# Mutating a minibinder against GcvH

GcvH is the lipoyl-carrying protein of the glycine cleavage system, and the version used here came from Syntrophomonadaceae. The site had two parts: a loop and neighbouring strands with an exposed tryptophan, and an acidic helix running to the C-terminus of the sequence shown.

Target sequence: MYIPEELLYDKNNYWVKVMGEEVLIGLTEYGQSTTGDILYLELVPEDTVLPRGEQFGSIESGKWVGQLTAPVSGVVVERNRDIEASPRQVNAHPYEQGWLVRVKLIDPGELESLMGAADYTRWVEEQIRLDEEDEVAL

Starting binder, 87 residues: SPFATEEERRRLRRLVEEIRELVEKRMRPEYLPEMKERLRILARNPGDSRLARKIYRILRSSWHGLPFRRVFRRYIRVLQEARERNQ

Nothing was tested at the bench, so every structure is a model and every change in binding a computed estimate. Each design carried a pair of binder mutations and was compared with the parent, the best design up to that point. Mutations were carried forward only when a design became the parent.

## R60S and R83K

Binder R60, in helix 3, lay against target D131 and formed a salt bridge with E135. R83, in helix 4, hydrogen-bonded to the backbone of target A137 and L138. With serine and lysine in their places, computed binding went down. S60 hydrogen-bonded to D131, but the bridge was gone and K83 found no lasting partner. Either loss may have contributed.

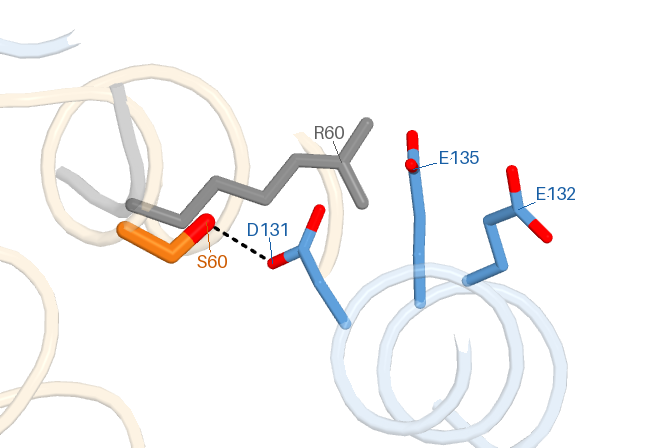
R60S beside target D131, E132 and E135, with the old side chain gray, the new one orange and the target's residues blue. These views use one predicted model apiece and draw its polar contacts as dashes; only those that persist from model to model count as bonds in the text.

## Y56Q and R83K

Here R83K, at the contact with the target's tail, was paired with glutamine at binder Y56, which hydrogen-bonded to target D131 and rested on D134, E135 and L138. The design was far inferior by the score and could not be placed reliably. Since R83K had accompanied a smaller drop before, losing the tyrosine's packing probably added to the damage.

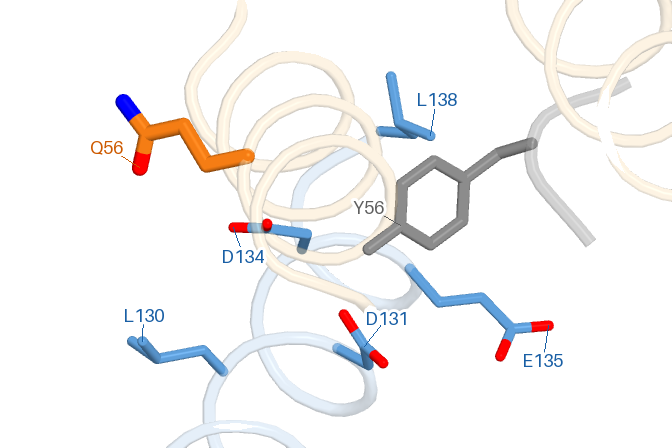
Y56Q laid onto the parent's pose, near target D131, D134, E135 and L138.

## F72A and R83L

Binder F72 sat against target L138, whose backbone R83 held. The predicted effect of alanine and leucine here was strongly negative, and no dependable pose emerged. Alanine lacks the ring and leucine cannot donate side-chain hydrogen bonds, so the grip on the tail may have weakened in both ways.

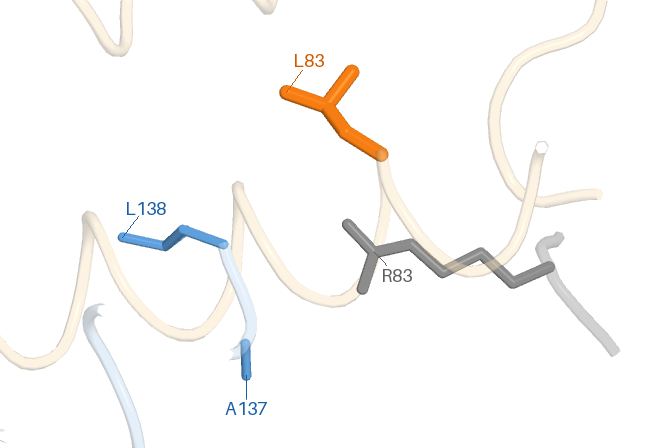
R83L laid onto the parent's pose, beside target A137 and L138.

## L79S and R83I

Binder L79 only grazed target L138, a helical turn from R83 and its bonds to the tail. This design was predicted to bind worse. Neither S79 nor I83 kept a steady contact, and binder S49 and R53 lost backbone bonds to target L138 and E135, suggesting a more loosely held tail.

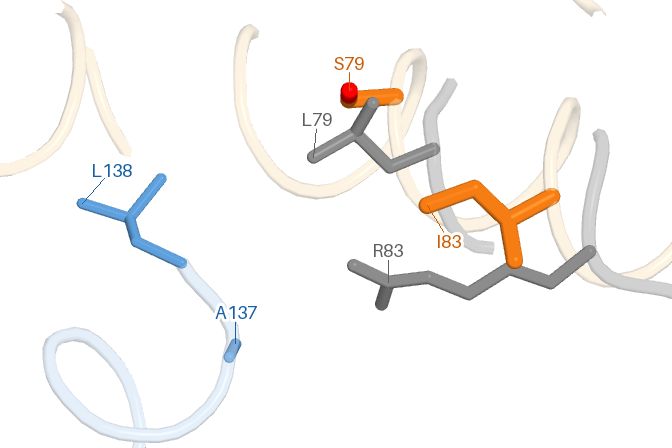
R83I and L79S beside target A137 and L138.

## R69I and R83E

Binder R69 hydrogen-bonded to target Q127 and paired with D131, while R83 held the tail further along. Computed binding fell sharply with isoleucine and glutamate, leaving the pose uncertain. Removing these positive charges and adding a negative one probably suited the acidic helix poorly.

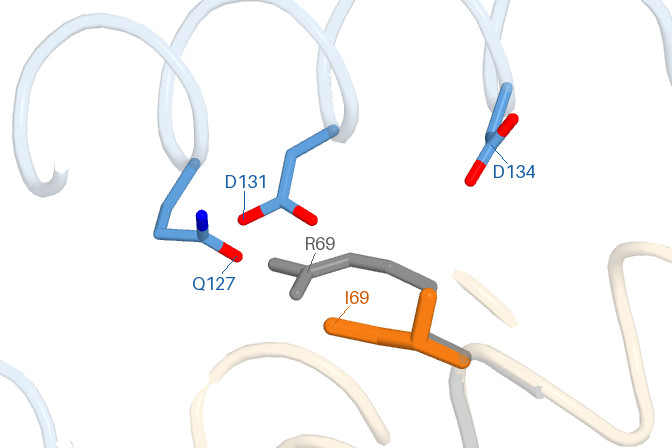
R69I laid onto the parent's pose, near target Q127, D131 and D134.

## R28I and R83Q

Binder R28, in a loop, lay on target K63 and W64 and hydrogen-bonded to the backbone of G62 and K63. It became isoleucine, while the tail-binding R83 became glutamine. The result was inferior by the score. I28 kept the packing and the main-chain bond to K63 and also reached V65, but lost the bond to G62. Q83 made no stable contact, so polar losses at either end could explain the drop.

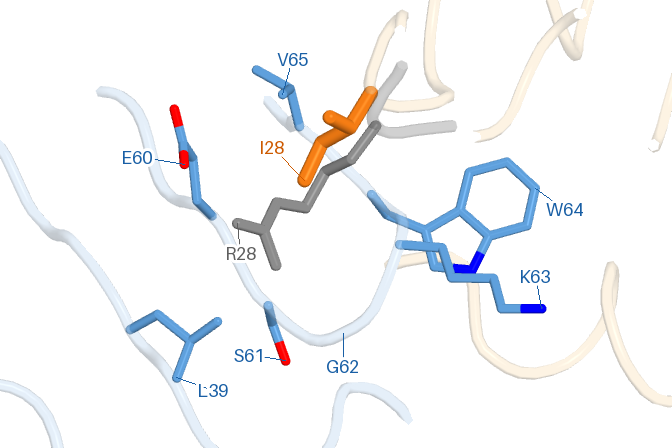
R28I beside target E60, G62, K63, W64 and V65.

## R28K and L66Q

Lysine replaced binder R28 at target G62, K63 and W64, and glutamine replaced L66, which brushed target K11 and Q127. The predicted effect was positive, and this design became the parent. K28 kept the arginine's contacts, packed on V65 and E60, and formed a salt bridge with E60. Q66 lay lightly against W123 and Q127. The new bridge was a plausible source of the gain, though neither mutation was tried alone.

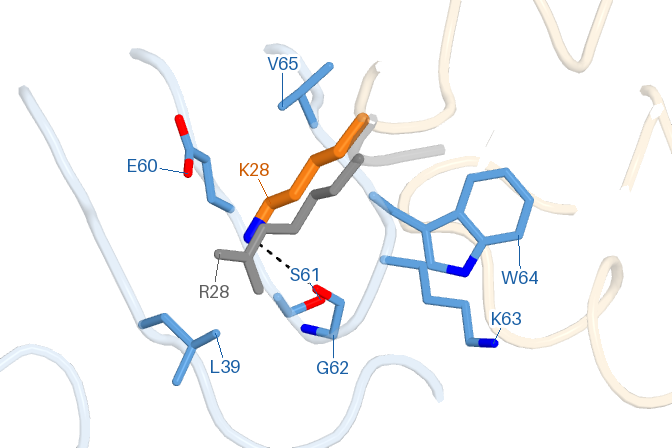
R28K beside target E60, G62, K63, W64 and V65.

## R26Y and R60M

Binder R26 rested on target W64 and made a main-chain bond with V65. R60, in this parent, bonded to the backbone of target D131 and bridged to E135. Tyrosine and methionine left computed binding essentially unchanged, and the parent stayed. Y26 preserved the old contacts, as a main-chain bond needs no particular side chain. M60 only skimmed T34 and D131, which suggested that the bridge was dispensable here.

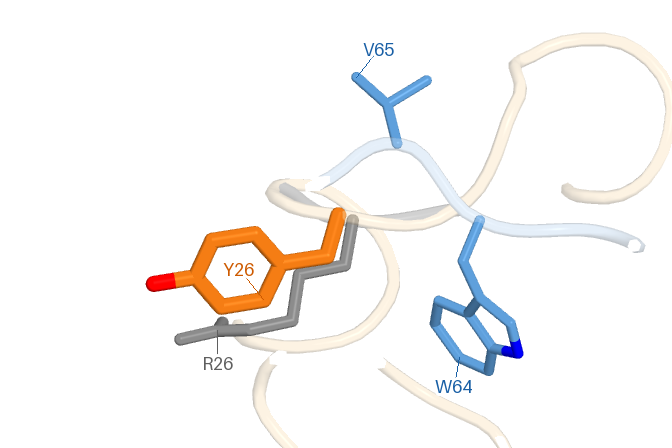
R26Y beside target W64 and V65.

## S49P and W63R

Binder S49 hydrogen-bonded to the backbone of target L138. Binder W63 nestled among target L27, T35, I59, G66 and L68 and bonded to the backbone of Q67. With proline and arginine, the design was predicted to bind worse. P49 scarcely reached L138, and R63 traded all that packing for a hydrogen bond to target Y14, probably a poor exchange at a largely hydrophobic patch.

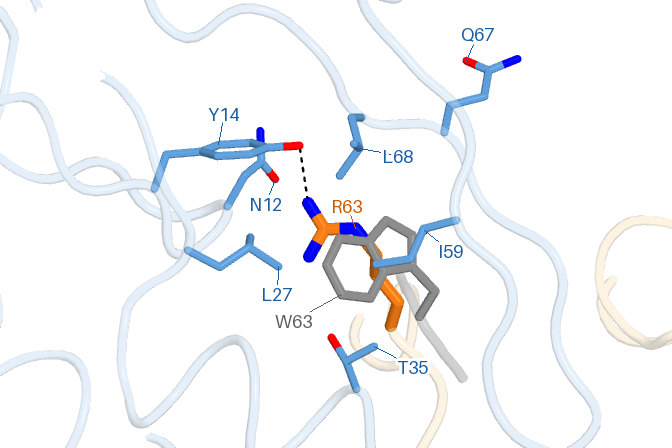
W63R among target Y14, L27, T35, I59, Q67 and L68.

## M27L and S49R

Binder M27, which leaned on target W64, became leucine, and S49, bonded to the L138 backbone, became arginine. Computed binding dropped steeply, and the model found no convincing arrangement. A bulky arginine may have crowded the tail, but the cause could not be pinned on either mutation.

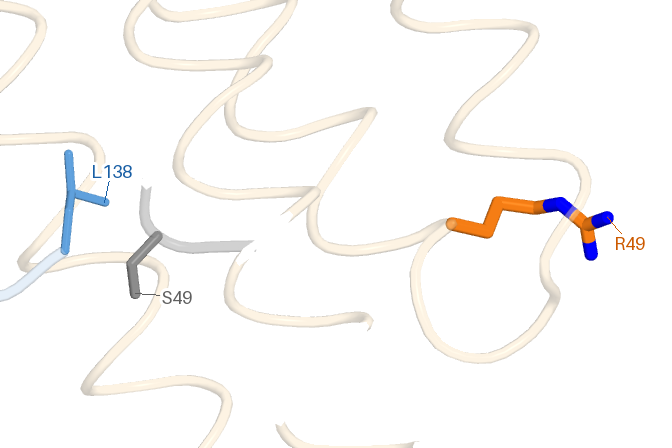
S49R laid onto the parent's pose, beside target L138.

## W63D and F72K

Charged residues replaced binder W63, on the patch around target I59, and F72, against target L138. The predicted effect was heavily negative. The pose shifted, D63 made only a main-chain bond with target Q67, and K72 ended up near the like charge of target K63. The aromatic rings had probably helped to fix the binder's position.

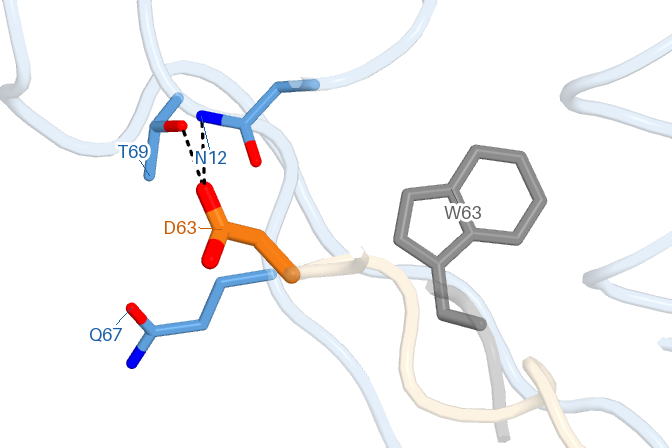
W63D near target N12, Q67 and T69, with the parent binder laid onto the new pose.

## A52E and S62P

Binder A52 made glancing contact with target L138, and S62 lay against target W64. Glutamate and proline gave a design inferior by the score. E52 packed on L138, but P62 left W64 and only brushed T34 and T35, while binder S61 lost its hydrogen bond to W64. Proline may have distorted the loop, and extra negative charge near the acidic helix may also have hurt.

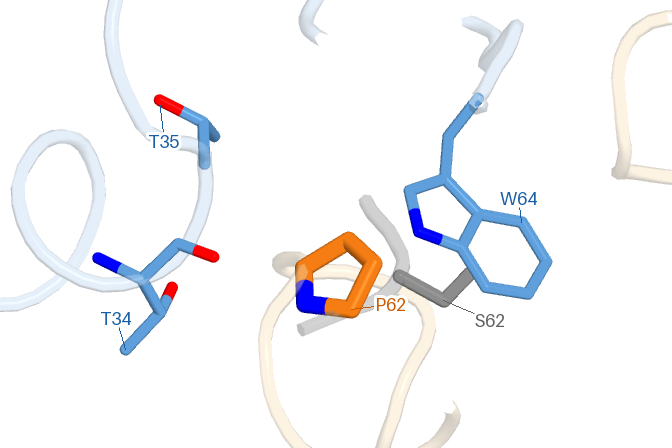
S62P near target T34, T35 and W64.

## M27W and I58V

Binder M27 packed against target W64, which I58 touched only lightly. With tryptophan and valine, computed binding declined. W27 contacted both K63 and W64 of the target, but V58 lost touch, and binder R26, L59 and S61 all lost contacts with W64. The larger ring may have displaced its neighbours.

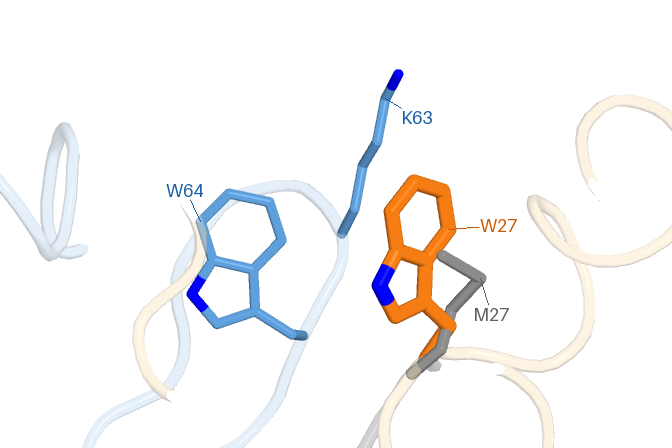
M27W beside target K63 and W64.

## Y56L and W63P

Leucine replaced binder Y56, which lay along target D131, D134, E135 and L138, and proline replaced W63 on the patch around target I59. This design was predicted to bind much worse and had no trustworthy pose. Proline could not cover the patch as tryptophan had and may have bent the loop, though this pair alone could not separate the causes.

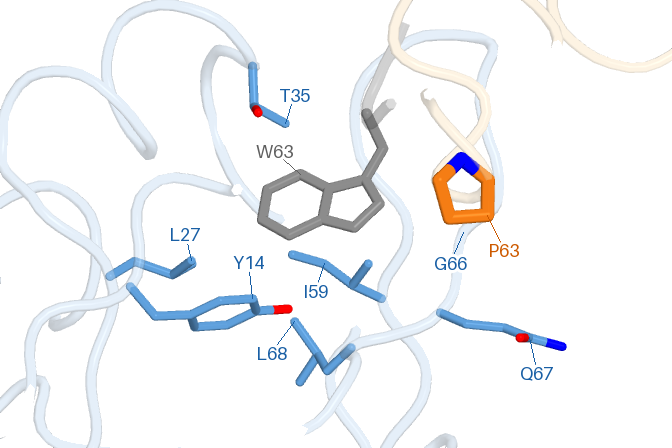
W63P laid onto the parent's pose, among target L27, T35, I59, G66, Q67 and L68.

## R53L and R60N

Binder R53 hydrogen-bonded to the backbone of target E135 and V136 and lay on L138, while R60 engaged D131 and E135. The predicted effect of leucine and asparagine was negative. L53 packed on E135 and L138 without the hydrogen bonds, and N60 hardly reached T34 and D131. Since R60M had been tolerated, R53 was the likelier loss.

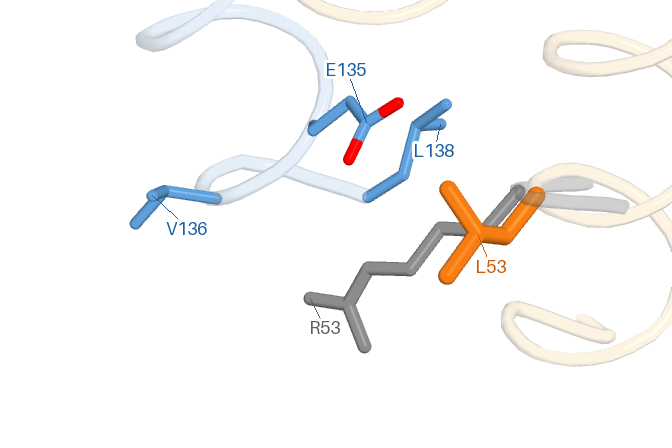
R53L beside target E135, V136 and L138.

## Y56L and G65Y

Y56L again removed the tyrosine lying along target D131, D134, E135 and L138, this time with tyrosine at binder G65, which had no steady contact. The design was superior by the score and became the parent. L56 still packed on D134 and L138, and Y65 just brushed D131 and D134. Binder R60 gained a salt bridge with target D131, and R69 a hydrogen bond to Q127. The smaller leucine may have made room for R60, or Y65 may have steadied helix 4. The result also pointed to W63P as the main problem in the earlier Y56L design.

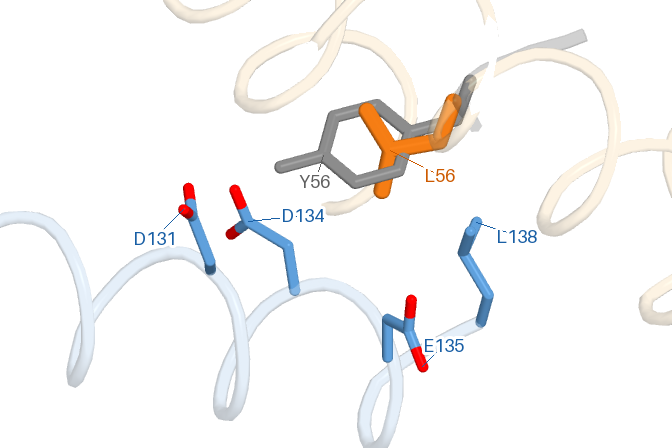
Y56L beside target D131, D134, E135 and L138.

## Y31R and R53I

Binder Y31 lay against target K63, and R53 now bonded to the backbone of target E135 and L138. Arginine and isoleucine made the design greatly inferior by the score, with no reliable placement. R31 would have brought positive charge toward a lysine, and I53, like L53, had no side-chain donor for the tail.

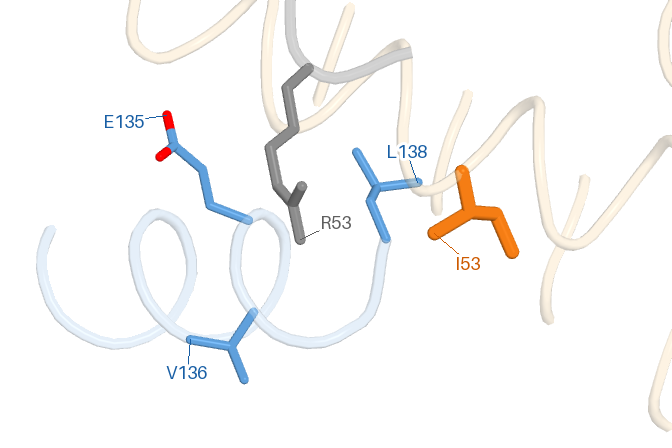
R53I laid onto the parent's pose, near target E135, V136 and L138.

## M27I and Y31F

In this parent, binder M27 touched target K63 and W64, and Y31 touched K63. Isoleucine and phenylalanine had no appreciable predicted effect, so the parent was kept. Both preserved the packing, suggesting that neither methionine itself nor the tyrosine hydroxyl was required.

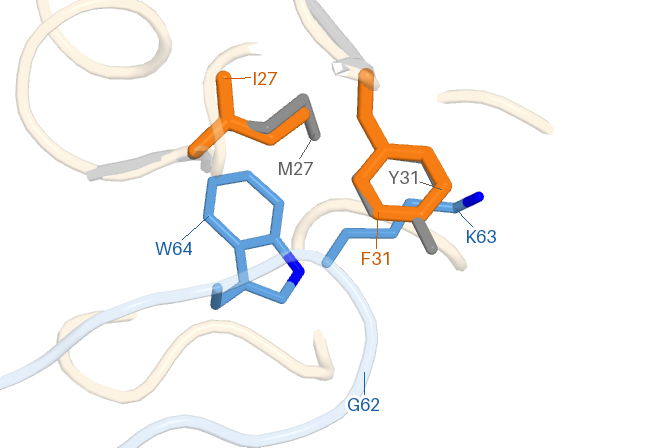
M27I and Y31F beside target G62, K63 and W64.

## Y75N and R83D

Binder Y75 rested on target L138, and R83 bonded to the A137 backbone. With asparagine and aspartate, computed binding went far down. Neither new residue held a contact, and binder R60 lost its bridge to target D131. Lost packing and added negative charge near the tail probably both counted.

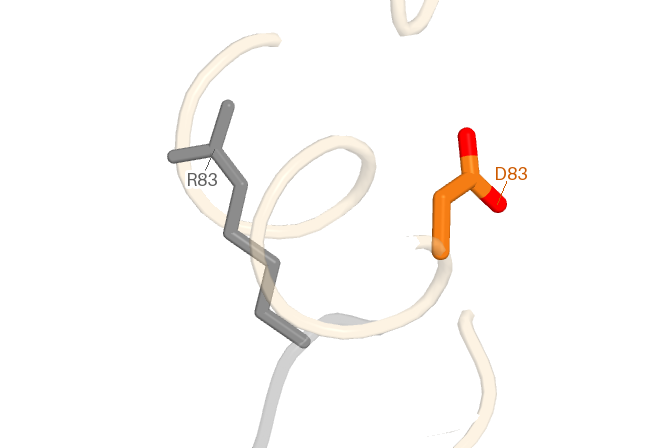
R83D, with the parent binder laid onto the new pose and no target residue close enough to be drawn.

## What GcvH wanted from a binder

The best design overall carried R28K, L66Q, Y56L and G65Y. It was predicted to bind far better than the start, with a confidently modelled interface.

Final binder: SPFATEEERRRLRRLVEEIRELVEKRMKPEYLPEMKERLRILARNPGDSRLARKILRILRSSWHYQPFRRVFRRYIRVLQEARERNQ

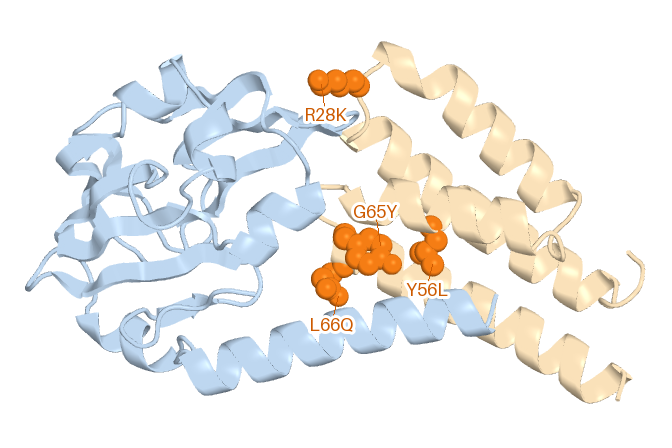
The whole final complex, with the target pale blue, the binder pale orange and the side chains that differ from the start as orange spheres.

At the target's loop and strands, the predictions favored a large aromatic at binder position 63, covering target L27, T35, I59 and L68, and lysine at 28, within reach of target E60. They also favored keeping the snug fit of binder R26, M27, L59, S61, S62 and F68 around target W64. Tyrosine at 26, isoleucine at 27 and phenylalanine at 31 were tolerated.

Along the acidic helix, they favored arginines at binder 53 and 83 for the tail's backbone and at 69 for target Q127 and D131, while R60 appeared more replaceable. Target L138 was best surrounded by hydrophobic side chains such as binder L56, F72, Y75 and I76. Q66 and Y65 came with the gains, though their separate contributions stayed unknown.

Because mutations came in pairs, these preferences remained inferences. With that caveat, the predictions argued against charge or proline at binder 63, proline at 62, bulk at 49, tryptophan at 27, arginine facing target K63 from position 31, acidic residues near the tail, and stripping away the packing around target L138.